The target is a beta-lactamase from Sulfurovum.

Target sequence: MKRSLTRCSVSSVWESKMQDIEIYILGGLALFTLWFIRHTINYYYGQKRKLKQLHRFAKEGDLEAQQHLAKRYRRGDMVRKSCEQAAFWYQRAAFSGDEEAKGFLQQFFENHKKRC

Starting minibinder sequence: SHSIKIAIILIILIILLKKLQKIIKKKIKKLKKREKEIKKEIKKSKSKKEKKENKKELKKLRKKLRINKKFLKFAKFLEVIHIILLIIVIA

Predicted starting complex, target first:
Amino acid sequence: MKRSLTRCSVSSVWESKMQDIEIYILGGLALFTLWFIRHTINYYYGQKRKLKQLHRFAKEGDLEAQQHLAKRYRRGDMVRKSCEQAAFWYQRAAFSGDEEAKGFLQQFFENHKKRC
Amino acid sequence: SHSIKIAIILIILIILLKKLQKIIKKKIKKLKKREKEIKKEIKKSKSKKEKKENKKELKKLRKKLRINKKFLKFAKFLEVIHIILLIIVIA
């Protein structure tokens, strides 16, 4: 009777410790998986934040920001492609003396605003 | 009861990983389409300056593709691990 209870008690302790180890491993895996998902999503949101900052600097008159933003609209990089928006930002850059922007605007108007 | 709770958590994580994979695949598809467009622009470029600029953009795009492909590969790896664990828990 007592020997049988002792063996059951030892087996129960081993089962409890194995369950605790499994919970730690599964919990760790779950936390790492959630961290990975969050990290990947944050990578995509970081790109959106850079685009928002680019718009702010372009509005403040930064020539390099205006050129970069115009190129994004011309190519559809992280924004919906819009030749009209690209021309708008190139016009502002050209007003500041940017020869590349002047060249783009000349070609854009020669193509009757259809292609950039 | 604990086995059921563990199985539910694993199913939720698998679903989340599948949704993440769909997002990454959609991004990769957009990047591949843009890669083809830039390659066409390079062939049509007559100016050395325009050609150099397009090649620089192509390099940036390929770097983004590699990063997204690594995210997809790792997400698939995690999904397989969670599926194996789910099978073990059910048995």

Every structure below, and every gain, loss or tie, is a computational estimate rather than a measurement.

How do the binder substitutions R34G, E41R and E53A fare against the starting design, the initial baseline? They are predicted to impair binding. In the baseline, binder R34 hydrogen-bonds to the backbone of target R75, binder E41 grazes that arginine, and binder E53 forms a salt bridge with target K71. The mutant cannot be placed reliably, but removing acids beside this basic patch is a plausible cost.

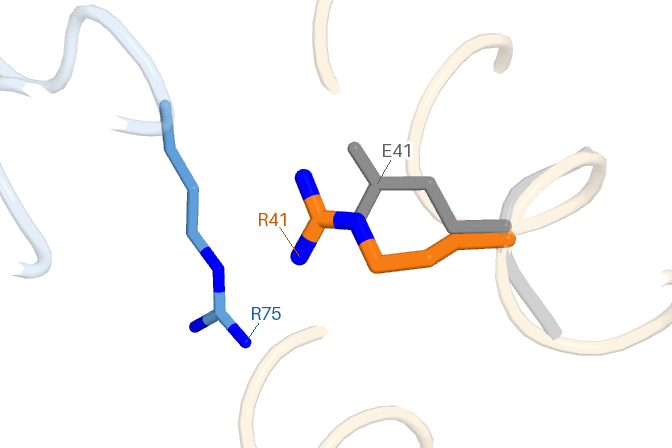
E41R is overlaid on the baseline pose near target R75, with the old side chain gray, the new one orange and the target blue. These views use one predicted model apiece and draw its polar contacts as dashes; some don't hold up in repeat predictions, and the text doesn't count them.

What about E53A, E57R and L78V? This mutant scores far below the baseline, with an uncertain binding mode. It removes the acids beside target K71 and R75 and shortens a leucine resting against target F32 and F36. Charge repulsion and looser packing may both contribute.

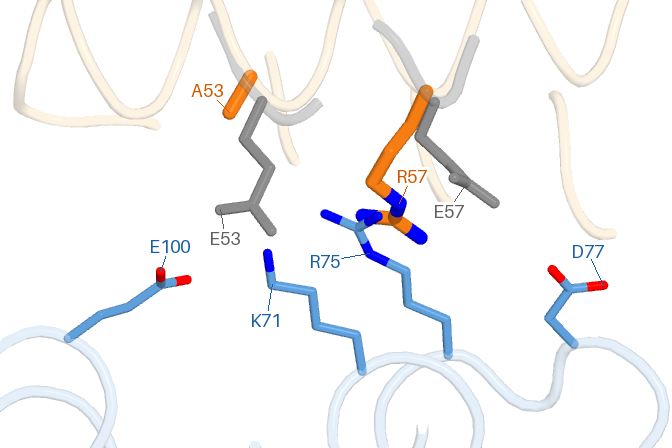
E57R and E53A are overlaid on the baseline pose with target K71, R75 and D77.

What follows from E41K, E53R and F74L? They are predicted to impair binding severely. No dependable complex emerges, but the new positive charges would face target R75 and K71, and the binder gives up an aromatic ring against target F32 and F36.

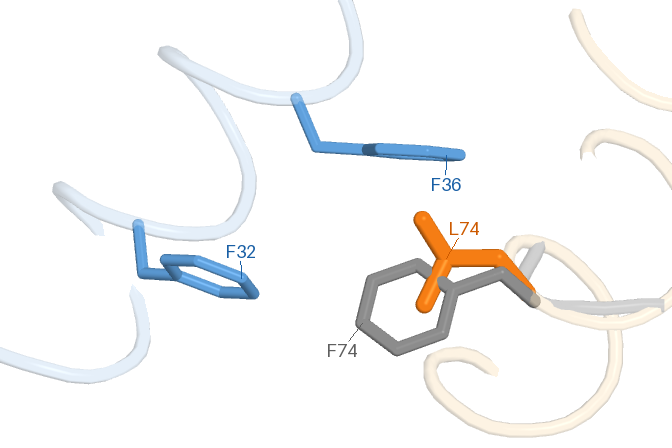
F74L is overlaid on the baseline pose beside target F32 and F36.

How does a mutant with I24L, K27R and K64R compare? It scores far below the baseline. Originally, binder I24 touches target T40 and Y44, binder K27 lies against that tyrosine, and binder K64 pairs with target D77. All three substitutions preserve chemical character, and without a trustworthy pose the contacts do not explain the drop.

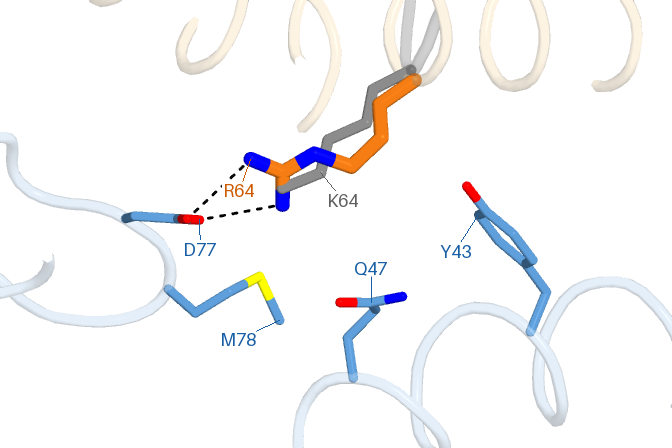
K64R appears with target Y43, Q47, D77 and M78.

What happens with K27R, R34V and N54F? They are predicted to impair binding, and the new contacts are unclear. Phenylalanine cannot reproduce the side-chain hydrogen bonding of binder N54, a partner of target R75. That may matter, although the other substitutions also alter residues touching target Y44 and R75.

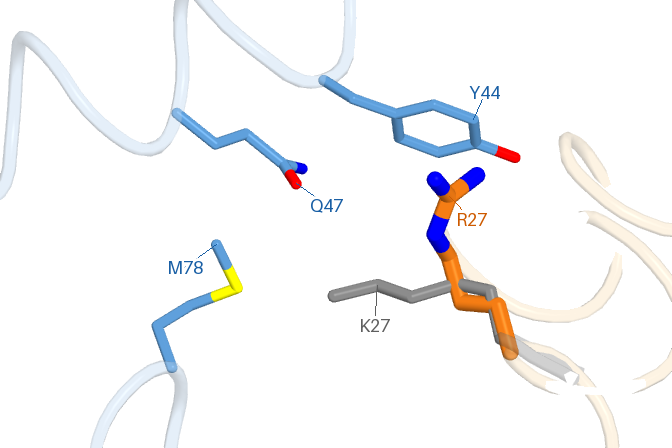
K27R is overlaid on the baseline pose with target Y44, Q47 and M78.

Where do E53Y, F74W and A75L leave the design? It scores far below the baseline and has no reliable placement. The acid paired with target K71 is gone, and two enlarged side chains may crowd target F36, which binder F74 rests on and binder A75 only brushes.

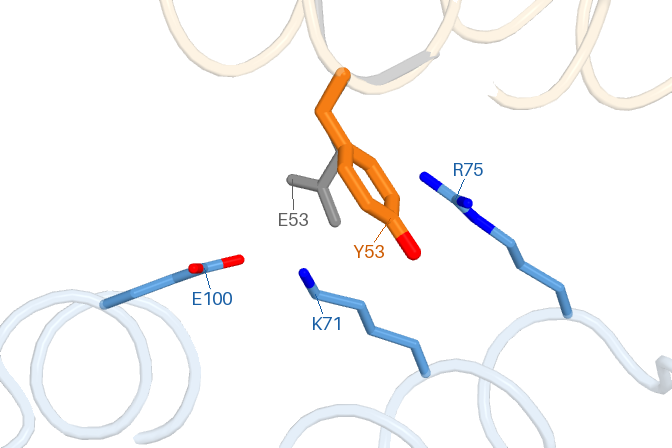
E53Y is overlaid on the baseline pose with target K71, R75 and E100.

What is the effect of I23W, K27L and H82Y? They are predicted to impair binding, leaving the pose in doubt. The first two lie by target Y44. Binder H82 nestles against target L29 and T33, hydrogen-bonding to the threonine, a geometry that the longer tyrosine may not match.

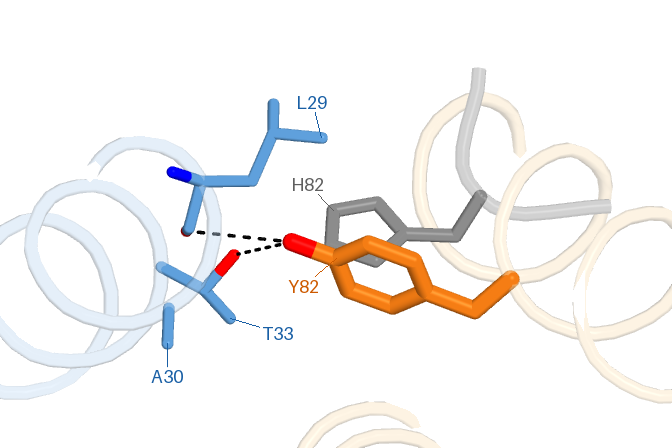
H82Y appears with target L29, A30 and T33.

How do I6K and E37D fare? They are predicted to improve binding, and both enter the baseline. Binder K6 keeps the isoleucine's contact with target L26 and adds a salt bridge to target E22; lysine's hydrocarbon stem and charged tip suit such neighbors. Binder D37 makes no lasting contact, whereas the glutamate grazed target R75. Elsewhere, packing on target T33 and F36 grows, while a hydrogen bond to target R75 and a salt bridge to target D77 disappear. K6 is the likelier contributor, but it is not tested alone.

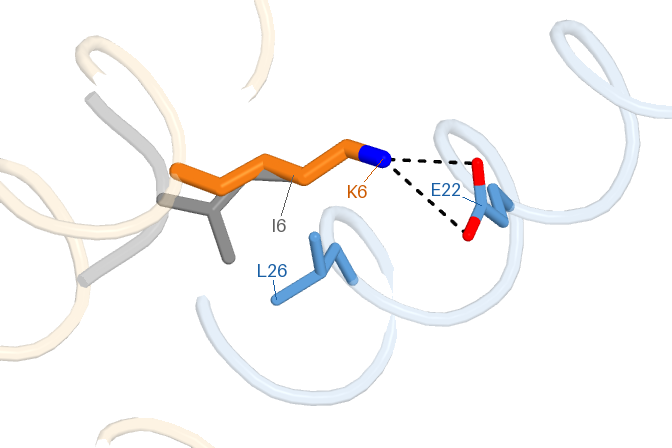
I6K appears with target E22 and L26.

What do K6T, L10F and E57P do to this baseline? They are predicted to impair binding greatly. The complex is unresolved, but threonine cannot keep the salt bridge to target E22, phenylalanine adds bulk near target L26, and proline probably disrupts the binder's second helix.

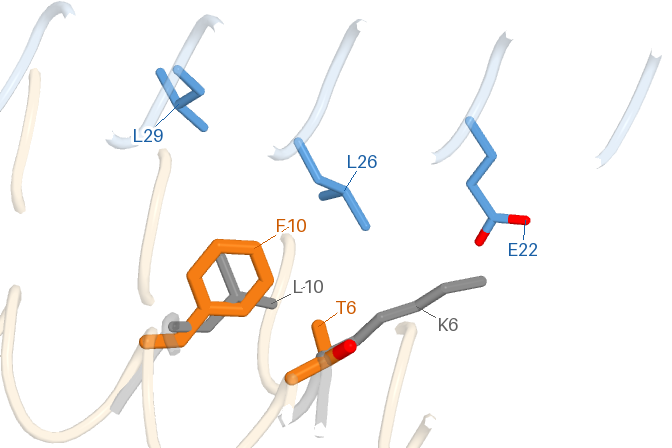
K6T and L10F appear with target E22, L26 and L29.

What about E57K, F71M and F74V? The mutant scores far below the baseline, with no credible pose. Binder F71 normally covers target T40 and Y43, and binder F74 meets target F32 and F36. Losing both rings probably erodes that packing, while the lysine adds positive charge near the target's basic patch.

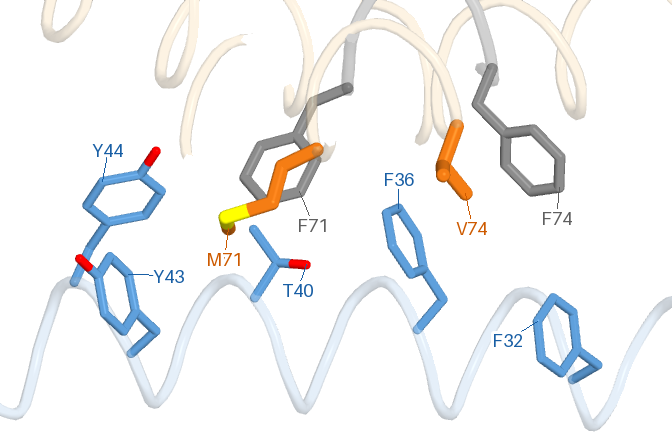
F71M and F74V appear with target F32, F36, T40 and Y43.

How does the design respond to H2M, L17Q and K27L? It scores far below the baseline and cannot be positioned with confidence. Binder H2 has no stable contact, so suspicion falls on putting polar glutamine where leucine met target T33 and I37, or on replacing the lysine against target Y44.

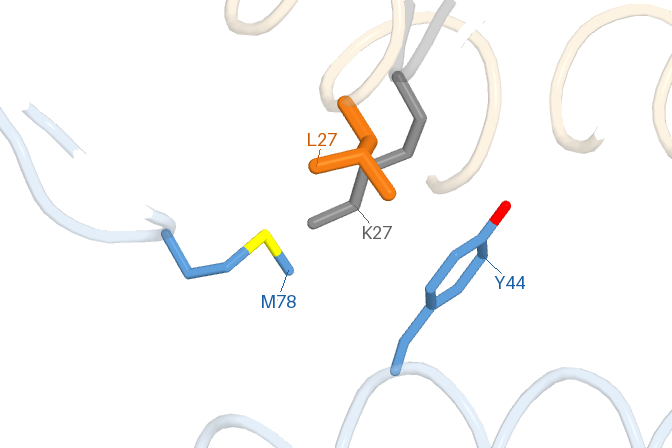
K27L appears with target Y44 and M78.

What comes of I24L, K27R and L78R? They are predicted to impair binding sharply, and the geometry is uncertain. Arginine would bring a charge against target F32 and F36 in place of a nonpolar leucine. However, the other two substitutions, by target Y44, also featured in an earlier large drop, so blame cannot be assigned.

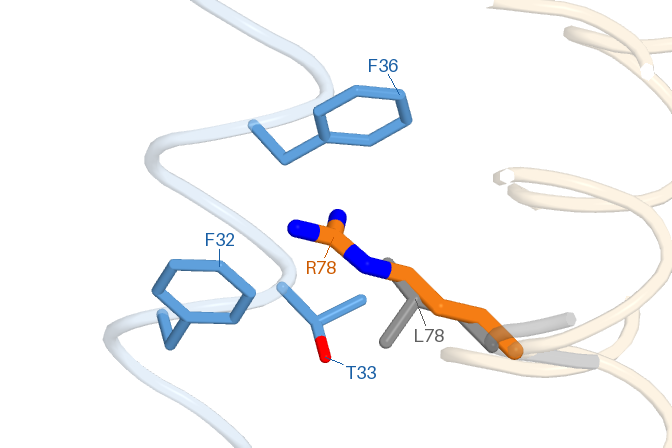
L78R is overlaid on the baseline pose with target F32, T33 and F36.

How do L20K, E57L and F74M compare? This mutant scores above the baseline and replaces it. Binder L20 touched target F36, I37 and T40; the lysine concentrates on T40 and hydrogen-bonds to it. Binder L57 lies against target R75 and D77, removing a like-charge pairing with the aspartate. Flexible, nonpolar binder M74 retains contact with target F32 and F36. Salt bridges also form from binder E41 and K60 to target K81 and D77, respectively, though binder N54 loses its hydrogen bond. No single substitution can claim the gain.

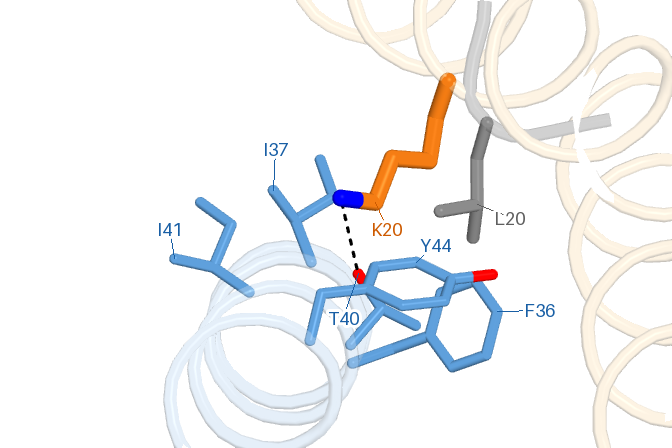
L20K appears with target F36, I37 and T40.

What happens with L17F and L57I? The mutant scores far below the baseline, without a dependable pose. Phenylalanine may be too bulky against target T33, and isoleucine, branched nearer the backbone, may fit target R75 and D77 less well than leucine.

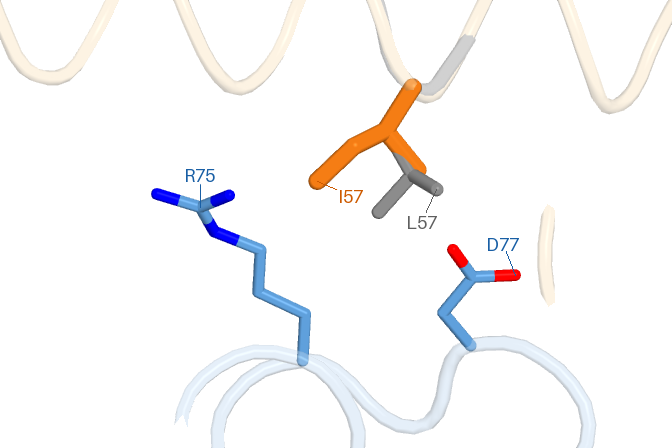
L57I is overlaid on the baseline pose beside target R75 and D77.

What is the effect of L10V, K20E and I81M? Predicted binding is about unchanged, so the baseline stays. Binder position 10 still skims target L26, and position 81 still touches target L29. Binder E20 hydrogen-bonds to target T40 as lysine did, suggesting that either charge can serve. Added packing on target L26 and L34 may offset a lost hydrogen bond to target T33.

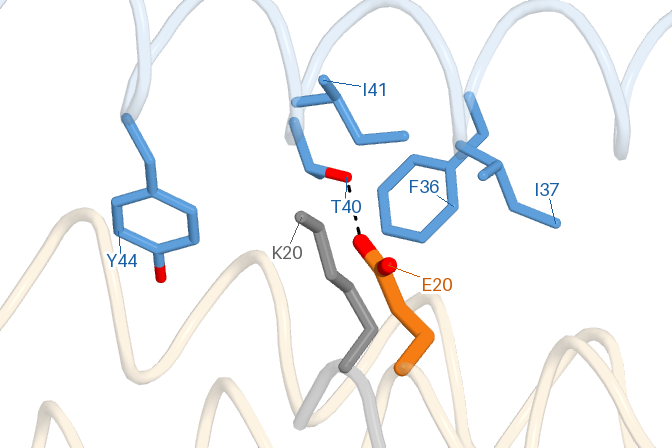
K20E appears with target F36, I37 and T40.

Where do K46S, E53D and L57E leave the design? It scores about level with the baseline, and none is kept. Binder S46, in the loop, gains only a glancing contact with target Q107. The acid at binder position 53 switches from target R75 to K71 but nears target E100. Binder E57 pairs with target R75 but sits close to target D77. Attraction and repulsion may roughly cancel.

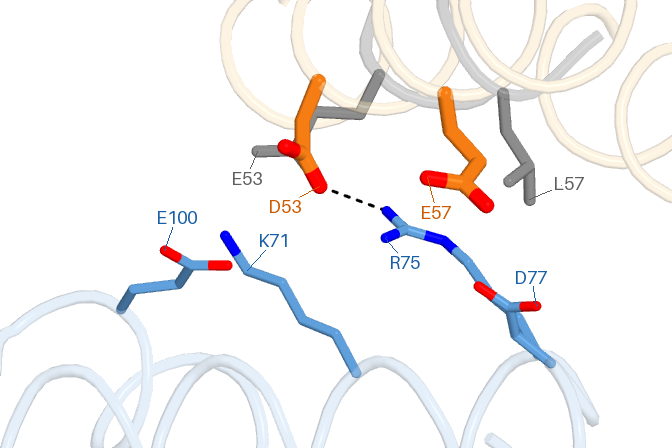
L57E and E53D appear with target K71, R75, D77 and E100.

How do K30Q, R34V and L57E fare? They are predicted to improve binding and are kept. Binder Q30 hydrogen-bonds to the backbone of target G76 and V79, where lysine had no steady contact. Binder V34 trades arginine's hydrogen bond to target G76 for packing against target R75 and D77. Binder E57 replaces leucine's packing with salt bridges to target K71 and R75. Binder E41 also shifts from target K81 to R74 and R75, while binder K60 loses its salt bridge. R34V and L57E each appeared earlier in mutants that brought no gain, so their value may depend on their neighbors.

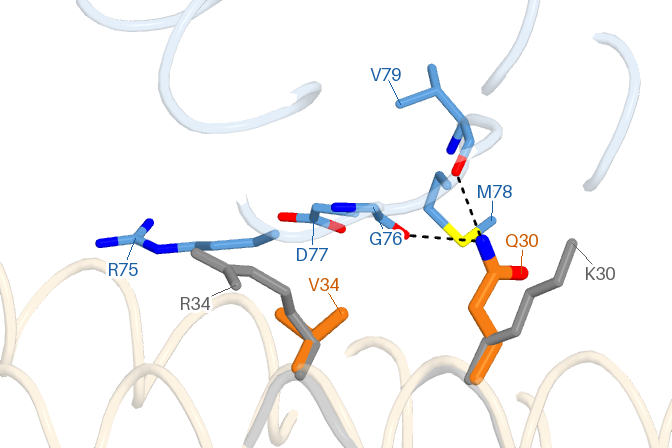
R34V and K30Q appear with target R75, G76, D77 and V79, with the old binder overlaid on the new pose.

This mutant is the best design overall and scores far above the start, with a confidently modelled interface. It carries I6K, L20K, K30Q, R34V, E37D and F74M, while position 57 has returned to glutamate.

Final sequence: SHSIKKAIILIILIILLKKKQKIIKKKIKQLKKVEKDIKKEIKKSKSKKEKKENKKELKKLRKKLRINKKFLKMAKFLEVIHIILLIIVIA

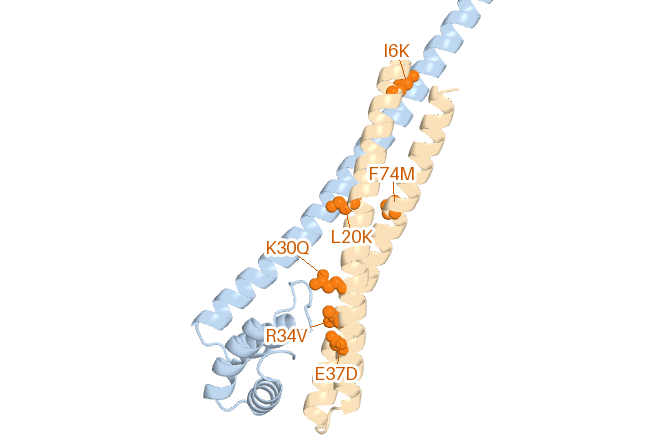
The final complex shows the target in pale blue, the binder in pale orange and side chains that differ from the start as orange spheres.

Against this target, the predictions favor a largely nonpolar face along the target helix from L26 to Y44, supplied by binder L13, L16, L17, I67, F71, M74, A75, L78 and I81, with binder K27 resting on target Y44. Polar partners accompany it: binder K6 for target E22, and hydrogen-bonding side chains at binder positions 82, 20 and 68 for target T33, T40 and Y44, respectively. Around target K71, R74 and R75, they favor acids at binder positions 41, 53 and 57, with binder Q30 and V34 meeting the adjoining loop.

The predictions disfavor positive charges facing that basic patch, proline within a helix, and replacing binder L17, K27 or L78. At binder position 74, phenylalanine and methionine are accommodated, whereas leucine, valine and tryptophan appear only in lower-scoring mutants. Because every mutant combines substitutions, these preferences for individual positions remain inferences.